Q: The target is an SgcJ/EcaC family oxidoreductase from a Candidatus Dormibacteraeota bacterium.

Target sequence: MDWNAYLDAWNRHDGEAVASFFTEDGVYADHTLGARAEGREAIEAFVKDVEETASSDFKIEILDSFEAGDRYAAVGTFGGTHDRASSSPPMQATGKQFSVRFVSIGRLEGGKIKENTDYWNLAEMLTQIGLMPAPAGASS

Starting minibinder: MTEQEEIAADLKLVARALLKMKNPTPEMLEAVLEAIDYWLEALAAQGTWTPGEERAVRELRELRRRLERAYRRARRRQ

Here is the predicted structure of the unmutated complex.
């Protein structure tokens, strides 16, 4: 799996390119959002929705990764400017910058991604964009 | 198998692989700990568990304890 090319596709906001790294029946799940995209068409739409409903300038960086057999894990950051409105849930763009850590855990098949699941902290995101008060002591 | 059971199976495999690594980074250890915590919180909110989900909760809690110790060791090496 060419992880640099996959990351580059994400950072170009190119949903078709991202989807091409998956098997034809591949799954992209985001458990924080409760989203599940099955198949390349749905994966392309998911990537497009990140730009359209969260951030026009989002960027993903990988901090560490490993593969173990046909399984992988990666940890990175998802950052950008919250400059897009969402209708589900209804939320106006805040204009604030964010950077949240995420982990991706998944499975490969034939050199492509068969299944990918992301985990990240929604409260951390909402705190950074001003929609939630910071927990006591969290800033220290 | 439920969706939560499938996710737990992947989390367990990743956690076990990470625990076998010679020098796992604090960043990866912390991230996998957070993913386990997110999964455990979702199960708690669910309220009712299948027997497979109940086993996964117990297993992931044990792996979490081991990962926490590994995280502390990795932090001391920095």
């Amino acid at each position: 799996m060419d992880w640099n090319a996959y990351l580059d596709a994400w950072n170009r906001h190119d949903g078709e390119a991202v989807a091409s790294f998956f098997t034809e029946d591949g799954v992209y799940a985001d458990h924080t959002l409760g989203a599940r995209a099955e198949g390349r068409e749905a994966i392309e739409a998911f990537v497009k929705d990140v730009e359209e409903t969260a951030s026009s300038d989002f960027k993903i960086e990988i901090l560490d990764s490993f593969e173990a057999g046909d399984r992988y894990a990666a940890v990175g950051t998802f950052g950008g400017t919250h400059d897009r409105a969402s209708s589900s849930p209804p939320m106006q763009a805040t204009g604030k910058q964010f950077s949240v850590r995420f982990v991706s855990i998944g499975r490969l098949e034939g050199g492509k991604i068969k299944e990918n699941t992301d985990y990240w902290n929604l409260a951390e995101m909402l705190t950074q964009i001003g929609l939630m008060p910071a927990p006591a002591g969290a800033s220290s | 198998m439920t969706e939560q059971e499938e996710i737990a199976a992947d989390l367990k495999l990743v956690a076990r692989a990470l625990l076998k690594m010679k020098n796992p980074t604090p960043e990866m250890l912390e991230a996998v700990l957070e993913a386990i915590d997110y999964w455990l919180e979702a199960l708690a909110a669910q309220g009712t568990w299948t027997p497979g989900e109940e086993r996964a909760v117990r297993e992931l809690r044990e792996l979490r304890r081991r990962l926490e110790r590994a995280y502390r060791r990795a932090r001391r090496r920095q």

A: All structures and outcomes here are computed predictions, not measurements.

Q: Binder Glu34, in helix 2, forms a salt bridge with target Arg101. Is this binder improved by E34L?

A: It appears so, with a large predicted gain. Leu34 packs against target Trp120, and covering that aromatic ring is probably worth more than the lost charge pair. This becomes the parent sequence.

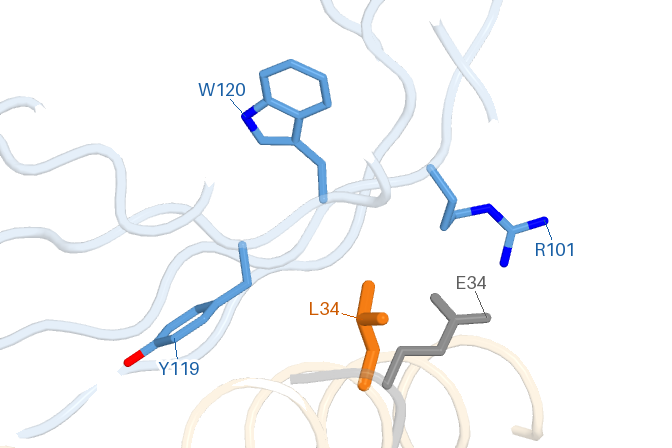
E34L near target Arg101, Tyr119 and Trp120, with the old side chain gray, the new one orange and target residues blue. Here and below, any dashes link polar atoms that lie close in one sampled model; the description keeps to bonds found in a majority of the models.

Q: Leu11, in helix 1, grazes target Ile105 and Tyr119, while Glu30, in helix 2, pairs with target Arg101. Does L11F+E30L favour binding or disfavour it?

A: The prediction strongly disfavours it, and no reliable complex emerges. Crowding at position 11 or the lost salt bridge could be responsible.

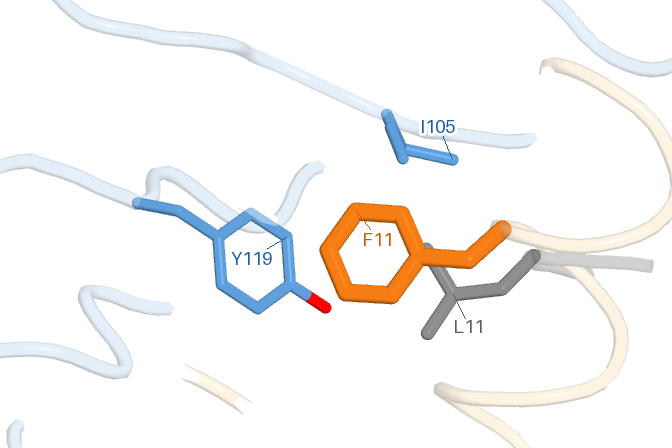
L11F beside target Ile105 and Tyr119.

Q: Along helix 1 from Leu11, Val14 rests on target Phe66. Would you keep the L11Y+V14M candidate or drop it?

A: Drop it; predicted binding suffers badly, with no dependable pose. Both side chains grow, perhaps beyond the room available against the target's sheet.

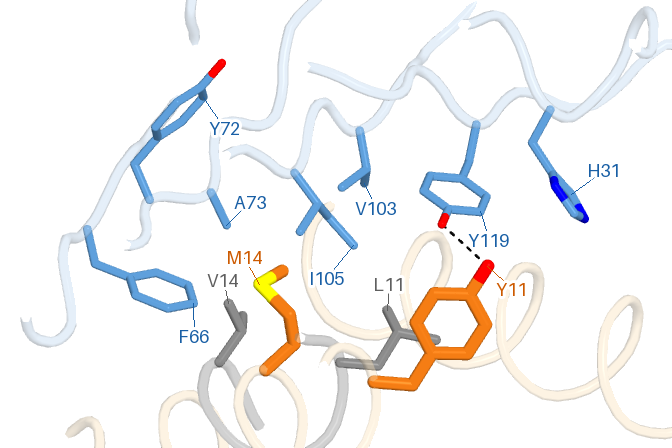
L11Y+V14M near target Phe66, Ile105 and Tyr119.

Q: Glu27, in helix 2, lightly touches target Leu63, Val75 and Arg101. Does E27H make this a weaker binder?

A: Yes, a weaker one by prediction. His27 packs on Leu63, but a polar ring may suit that greasy spot poorly.

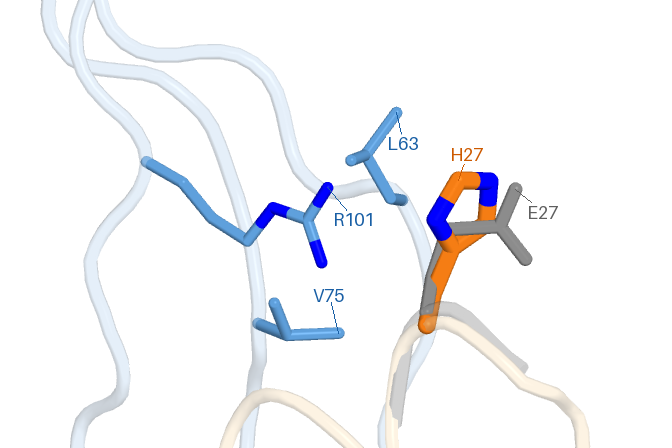
E27H near target Leu63, Val75 and Arg101.

Q: In helix 2, Met28 lies across target Asp64 to Phe66 and Ala73 to Val75. Tyr38 packs on target Tyr119, Trp120 and Asn121, and hydrogen-bonds to the nearby backbone. Say whether M28E+Y38I hurts or helps.

A: It is predicted to hurt greatly, leaving no trustworthy pose. Glu28 would put a negative charge on a largely nonpolar patch beside Asp64, though Y38I may contribute.

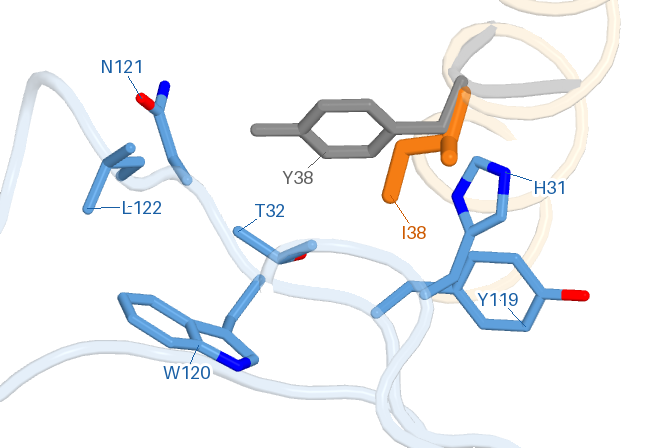
Y38I, laid onto the parent's pose, near target Tyr119, Trp120 and Asn121.

Q: Ala35, a helical turn before Tyr38, also sits on target Tyr119. Give me a call on A35Q+Y38L: keep, cut, or indifferent?

A: Cut; modelled binding worsens sharply. Gln35 reaches target Val103 as well as Tyr119, while Leu38 retains only Asn121. Contacts shift along both helices, suggesting that the longer glutamine or the missing tyrosine unseats the binder.

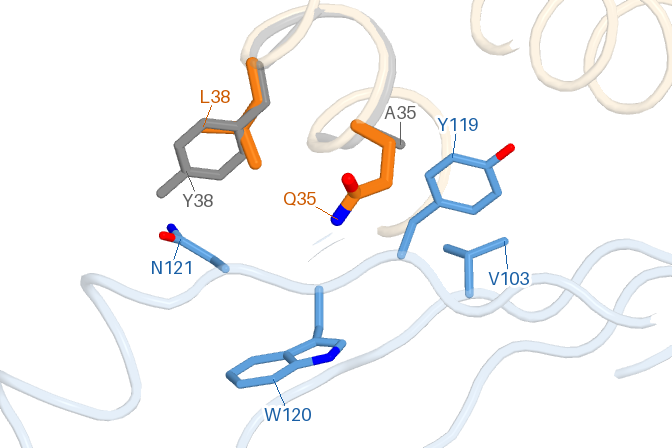
A35Q+Y38L, with the old binder laid onto the new pose, near target Val103, Tyr119 and Asn121.

Q: Asp10, in helix 1, makes a salt bridge with target Arg71. Is the binder improved by D10N?

A: It appears not; predicted binding falls steeply. Asn10 hydrogen-bonds to target Arg71 and Glu115. Since the two side chains are similar in size, the charge is probably what matters.

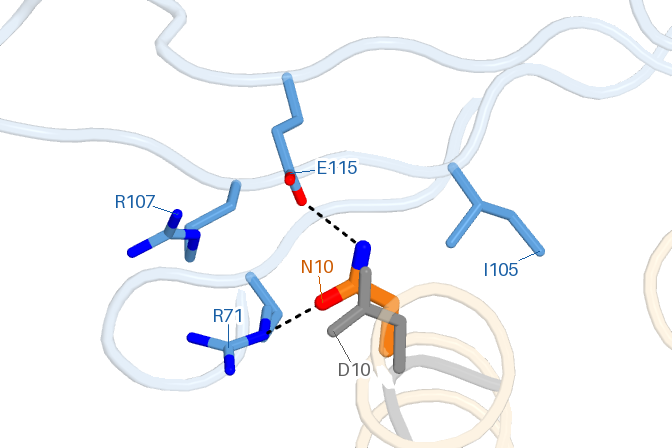
D10N near target Arg71, Arg107 and Glu115.

Q: Leu13, in helix 1, leans on target Arg71, and Met28 covers the patch around target Phe66. Does L13A+M28A favour binding or disfavour it?

A: It heavily disfavours predicted binding, and no convincing pose remains. Losing methionine's broad packing seems the likelier cause, but the edits are not separated.

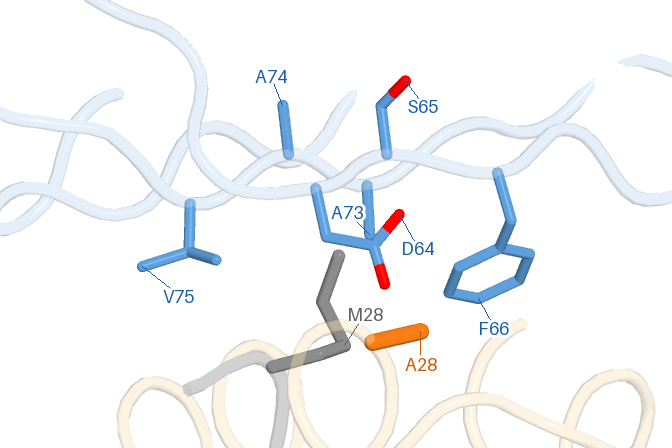
M28A near target Asp64, Phe66 and Val75.

Q: Glu30 pairs with target Arg101, and Leu34 sits on target Trp120. Would you keep E30D+L34K or drop it?

A: Drop it; expected binding suffers. The shorter Asp30 hardly reaches Arg101, and Lys34 finds no stable partner. Either loss could explain the decline.

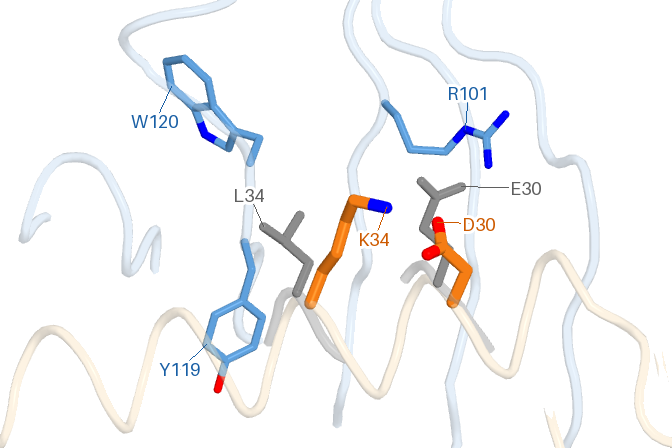
E30D+L34K near target Arg101 and Trp120.

Q: Returning to Glu27, which skims target Leu63, Val75 and Arg101, does E27W weaken the binder?

A: Yes, it is predicted to be far weaker, with no reliable placement. Tryptophan may be too bulky here.

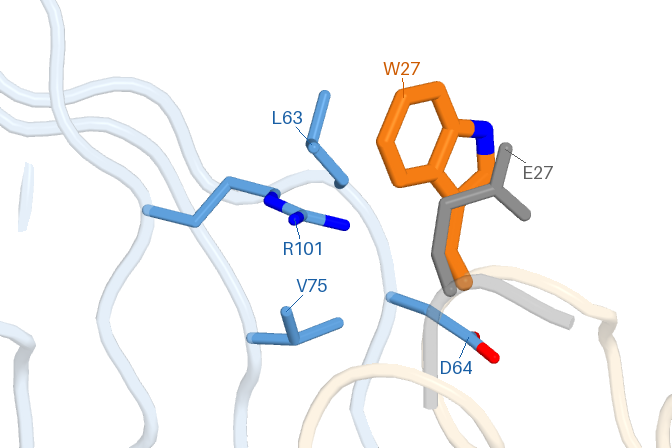
E27W near target Leu63, Val75 and Arg101.

Q: A turn along from Glu27 and its light contacts, Ala31 packs on target Val75 and Val103. Say whether E27L+A31G hurts or helps.

A: It helps greatly in the prediction, giving a new parent sequence. Leu27 packs on target Leu63, while Gly31 only brushes the valines. Binder Leu11 now packs on target Ile105, and binder Leu34 on target Tyr119. Histidine also reached Leu63, so that contact alone is no explanation. Leucine may match it better, or glycine may let the helix settle closer.

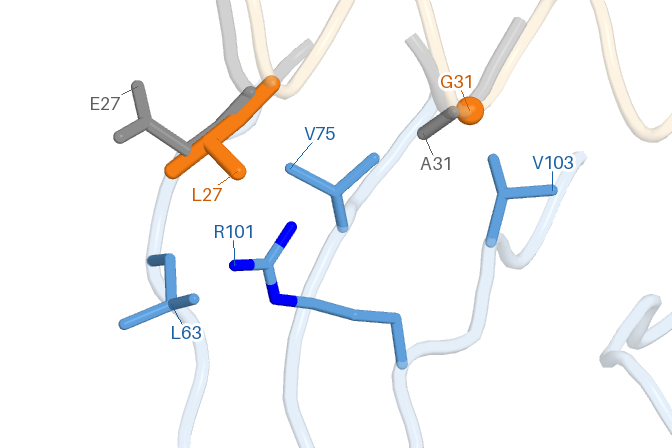
E27L+A31G near target Leu63, Val75 and Val103.

Q: Leu13 rests against target Arg71. Your call on L13M: keep, cut, or indifferent?

A: Indifferent; predicted binding is flat, so the parent stays. Met13 also packs on Arg71, whose long stem seems to accept either nonpolar side chain.

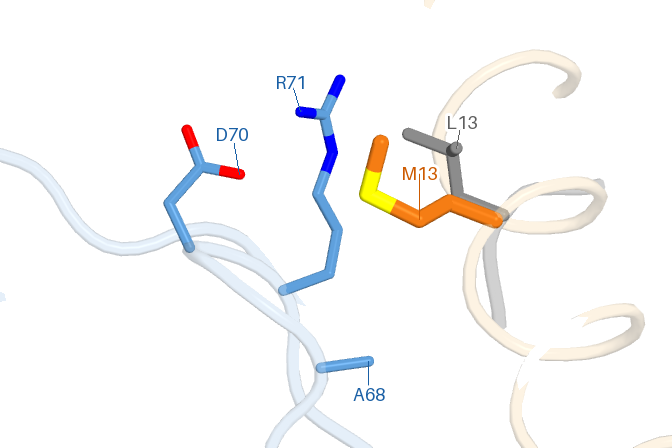
L13M near target Ala68 and Arg71.

Q: Met28 spans its patch around target Phe66, and Leu34 contacts target Tyr119 and Trp120. Is the binder improved by M28R+L34I?

A: It appears not; computed binding worsens. Arg28 pairs with target Asp64, hydrogen-bonds to the Ser65 backbone and keeps Phe66, but leaves Ala73 to Val75. Ile34 moves to target Val103, and binder Thr25 loses its hydrogen bond to Asp64. The new polar contacts apparently cannot repay these losses.

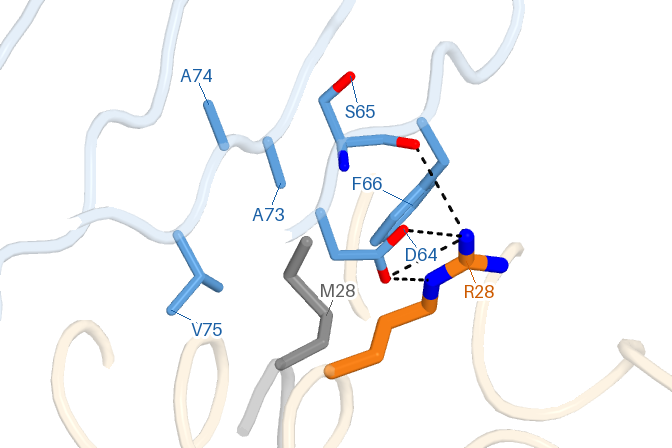
M28R near target Asp64, Ser65 and Phe66.

Q: Ala17, in helix 1, grazes target Phe66 and Ala68, while Leu34 lies on target Tyr119 and Trp120. Does A17Q+L34M favour binding or disfavour it?

A: Neither, the prediction suggests, so the parent stands. Gln17 packs on Ala68, and Met34 keeps both rings and adds target Phe102. Binder Leu11 and Val14 lose target Ile105, which may cancel the gains.

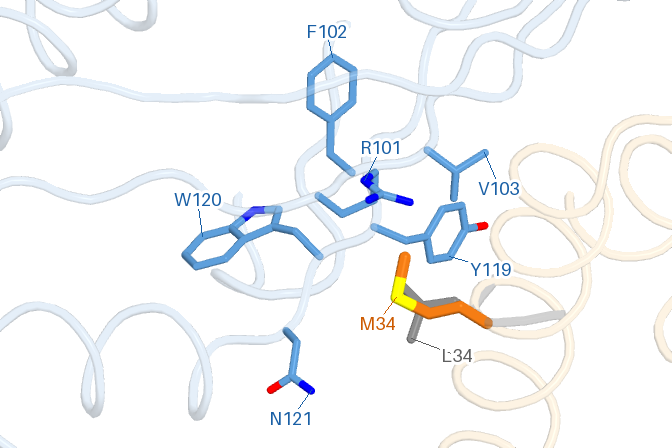
L34M near target Phe102, Tyr119 and Trp120.

Q: Asp10 now pairs with target Arg71 and Arg107, although target Glu115 is close. Glu30 only just reaches target Arg101. Would you keep D10Q+E30N or drop it?

A: Drop it; predicted binding suffers severely. Gln10 packs on target Ile105 and Gly106 without the salt bridges, while Asn30 stays marginal. Together with D10N, this points to a need for negative charge at position 10.

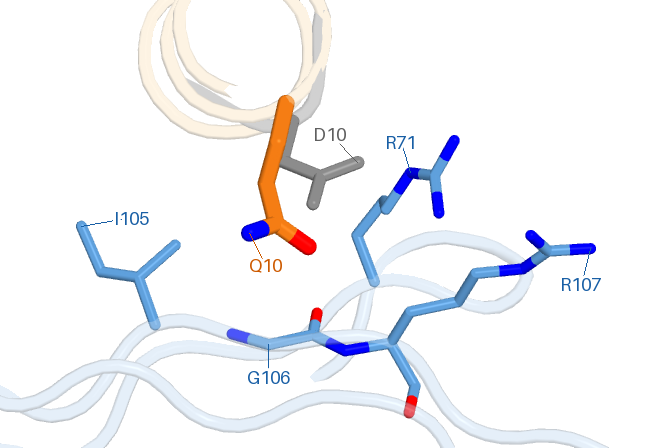
D10Q near target Arg71, Ile105 and Arg107.

Q: Val14 now packs on target Ile105. Tyr38 touches target His31, Tyr119 and Trp120, and hydrogen-bonds to the Trp120 backbone. Does V14F+Y38S make a weaker binder?

A: Yes, much weaker as modelled. Phe14 spreads over target Phe66, Arg71 to Ala73 and Ile105, while Ser38 hydrogen-bonds to His31 and touches Tyr119. Binder Asp10 loses its packing on Arg71, so the large ring may displace helix 1.

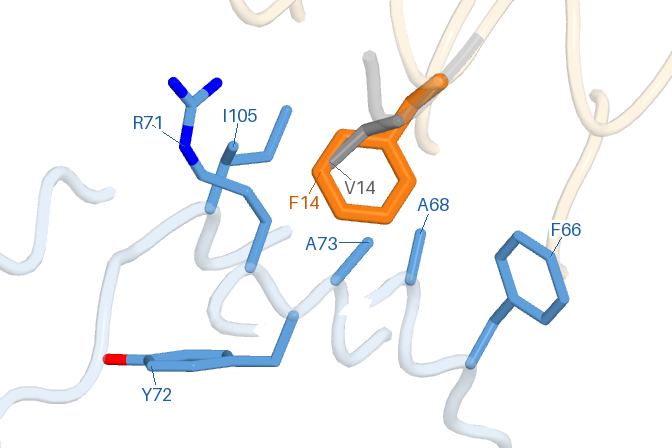
V14F near target Phe66, Arg71 and Ile105.

Q: Ile7, in helix 1, just brushes target Tyr119, and Tyr38 sits against target His31, Tyr119 and Trp120. Say whether I7L+Y38S hurts or helps.

A: It helps, by prediction, and becomes the parent sequence. Leu7 packs on target Thr117, while Ser38 makes only faint contact with His31 and Tyr119. The contacts do not fully explain the gain, but Tyr38 looks dispensable here, which casts suspicion on V14F in the previous candidate.

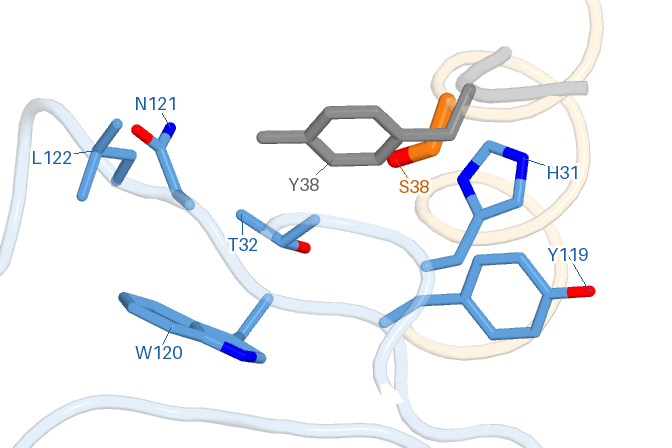
Y38S near target His31, Tyr119 and Trp120.

Q: Which design is best overall?

A: That last candidate, I7L+E27L+A31G+E34L+Y38S, has a confidently modelled interface and far better predicted binding than the start.

Final sequence: MTEQEELAADLKLVARALLKMKNPTPLMLEGVLLAIDSWLEALAAQGTWTPGEERAVRELRELRRRLERAYRRARRRQ

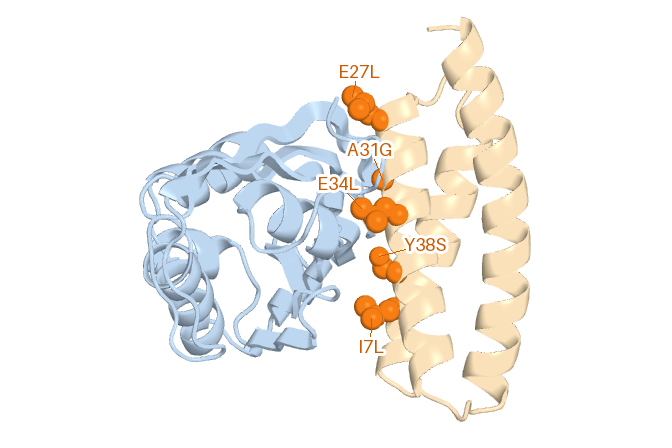
The final complex, with the target pale blue, the binder pale orange and side chains that differ from the start as orange spheres.

Q: What does this target want from a binder?

A: The predictions favour two helices laying medium-sized nonpolar side chains on its sheet and an adjoining loop. Binder Met28 covers the patch around target Phe66, and leucine, or perhaps methionine, at position 34 meets target Trp120. Binder position 10 needs a negative charge for target Arg71, whose stem takes leucine or methionine at position 13. The best design also retains salt bridges from binder Glu3 and Glu30 to target Arg36 and Arg101.

Leu27 with Gly31, and Leu7 with Ser38, are favoured as pairs, without separate credit. The predictions argue against neutralising Asp10 or placing histidine or tryptophan at position 27. Less certainly, since those edits came in pairs, they argue against replacing Met28 with a small or charged residue, or enlarging binder Leu11, Val14 or Ala35.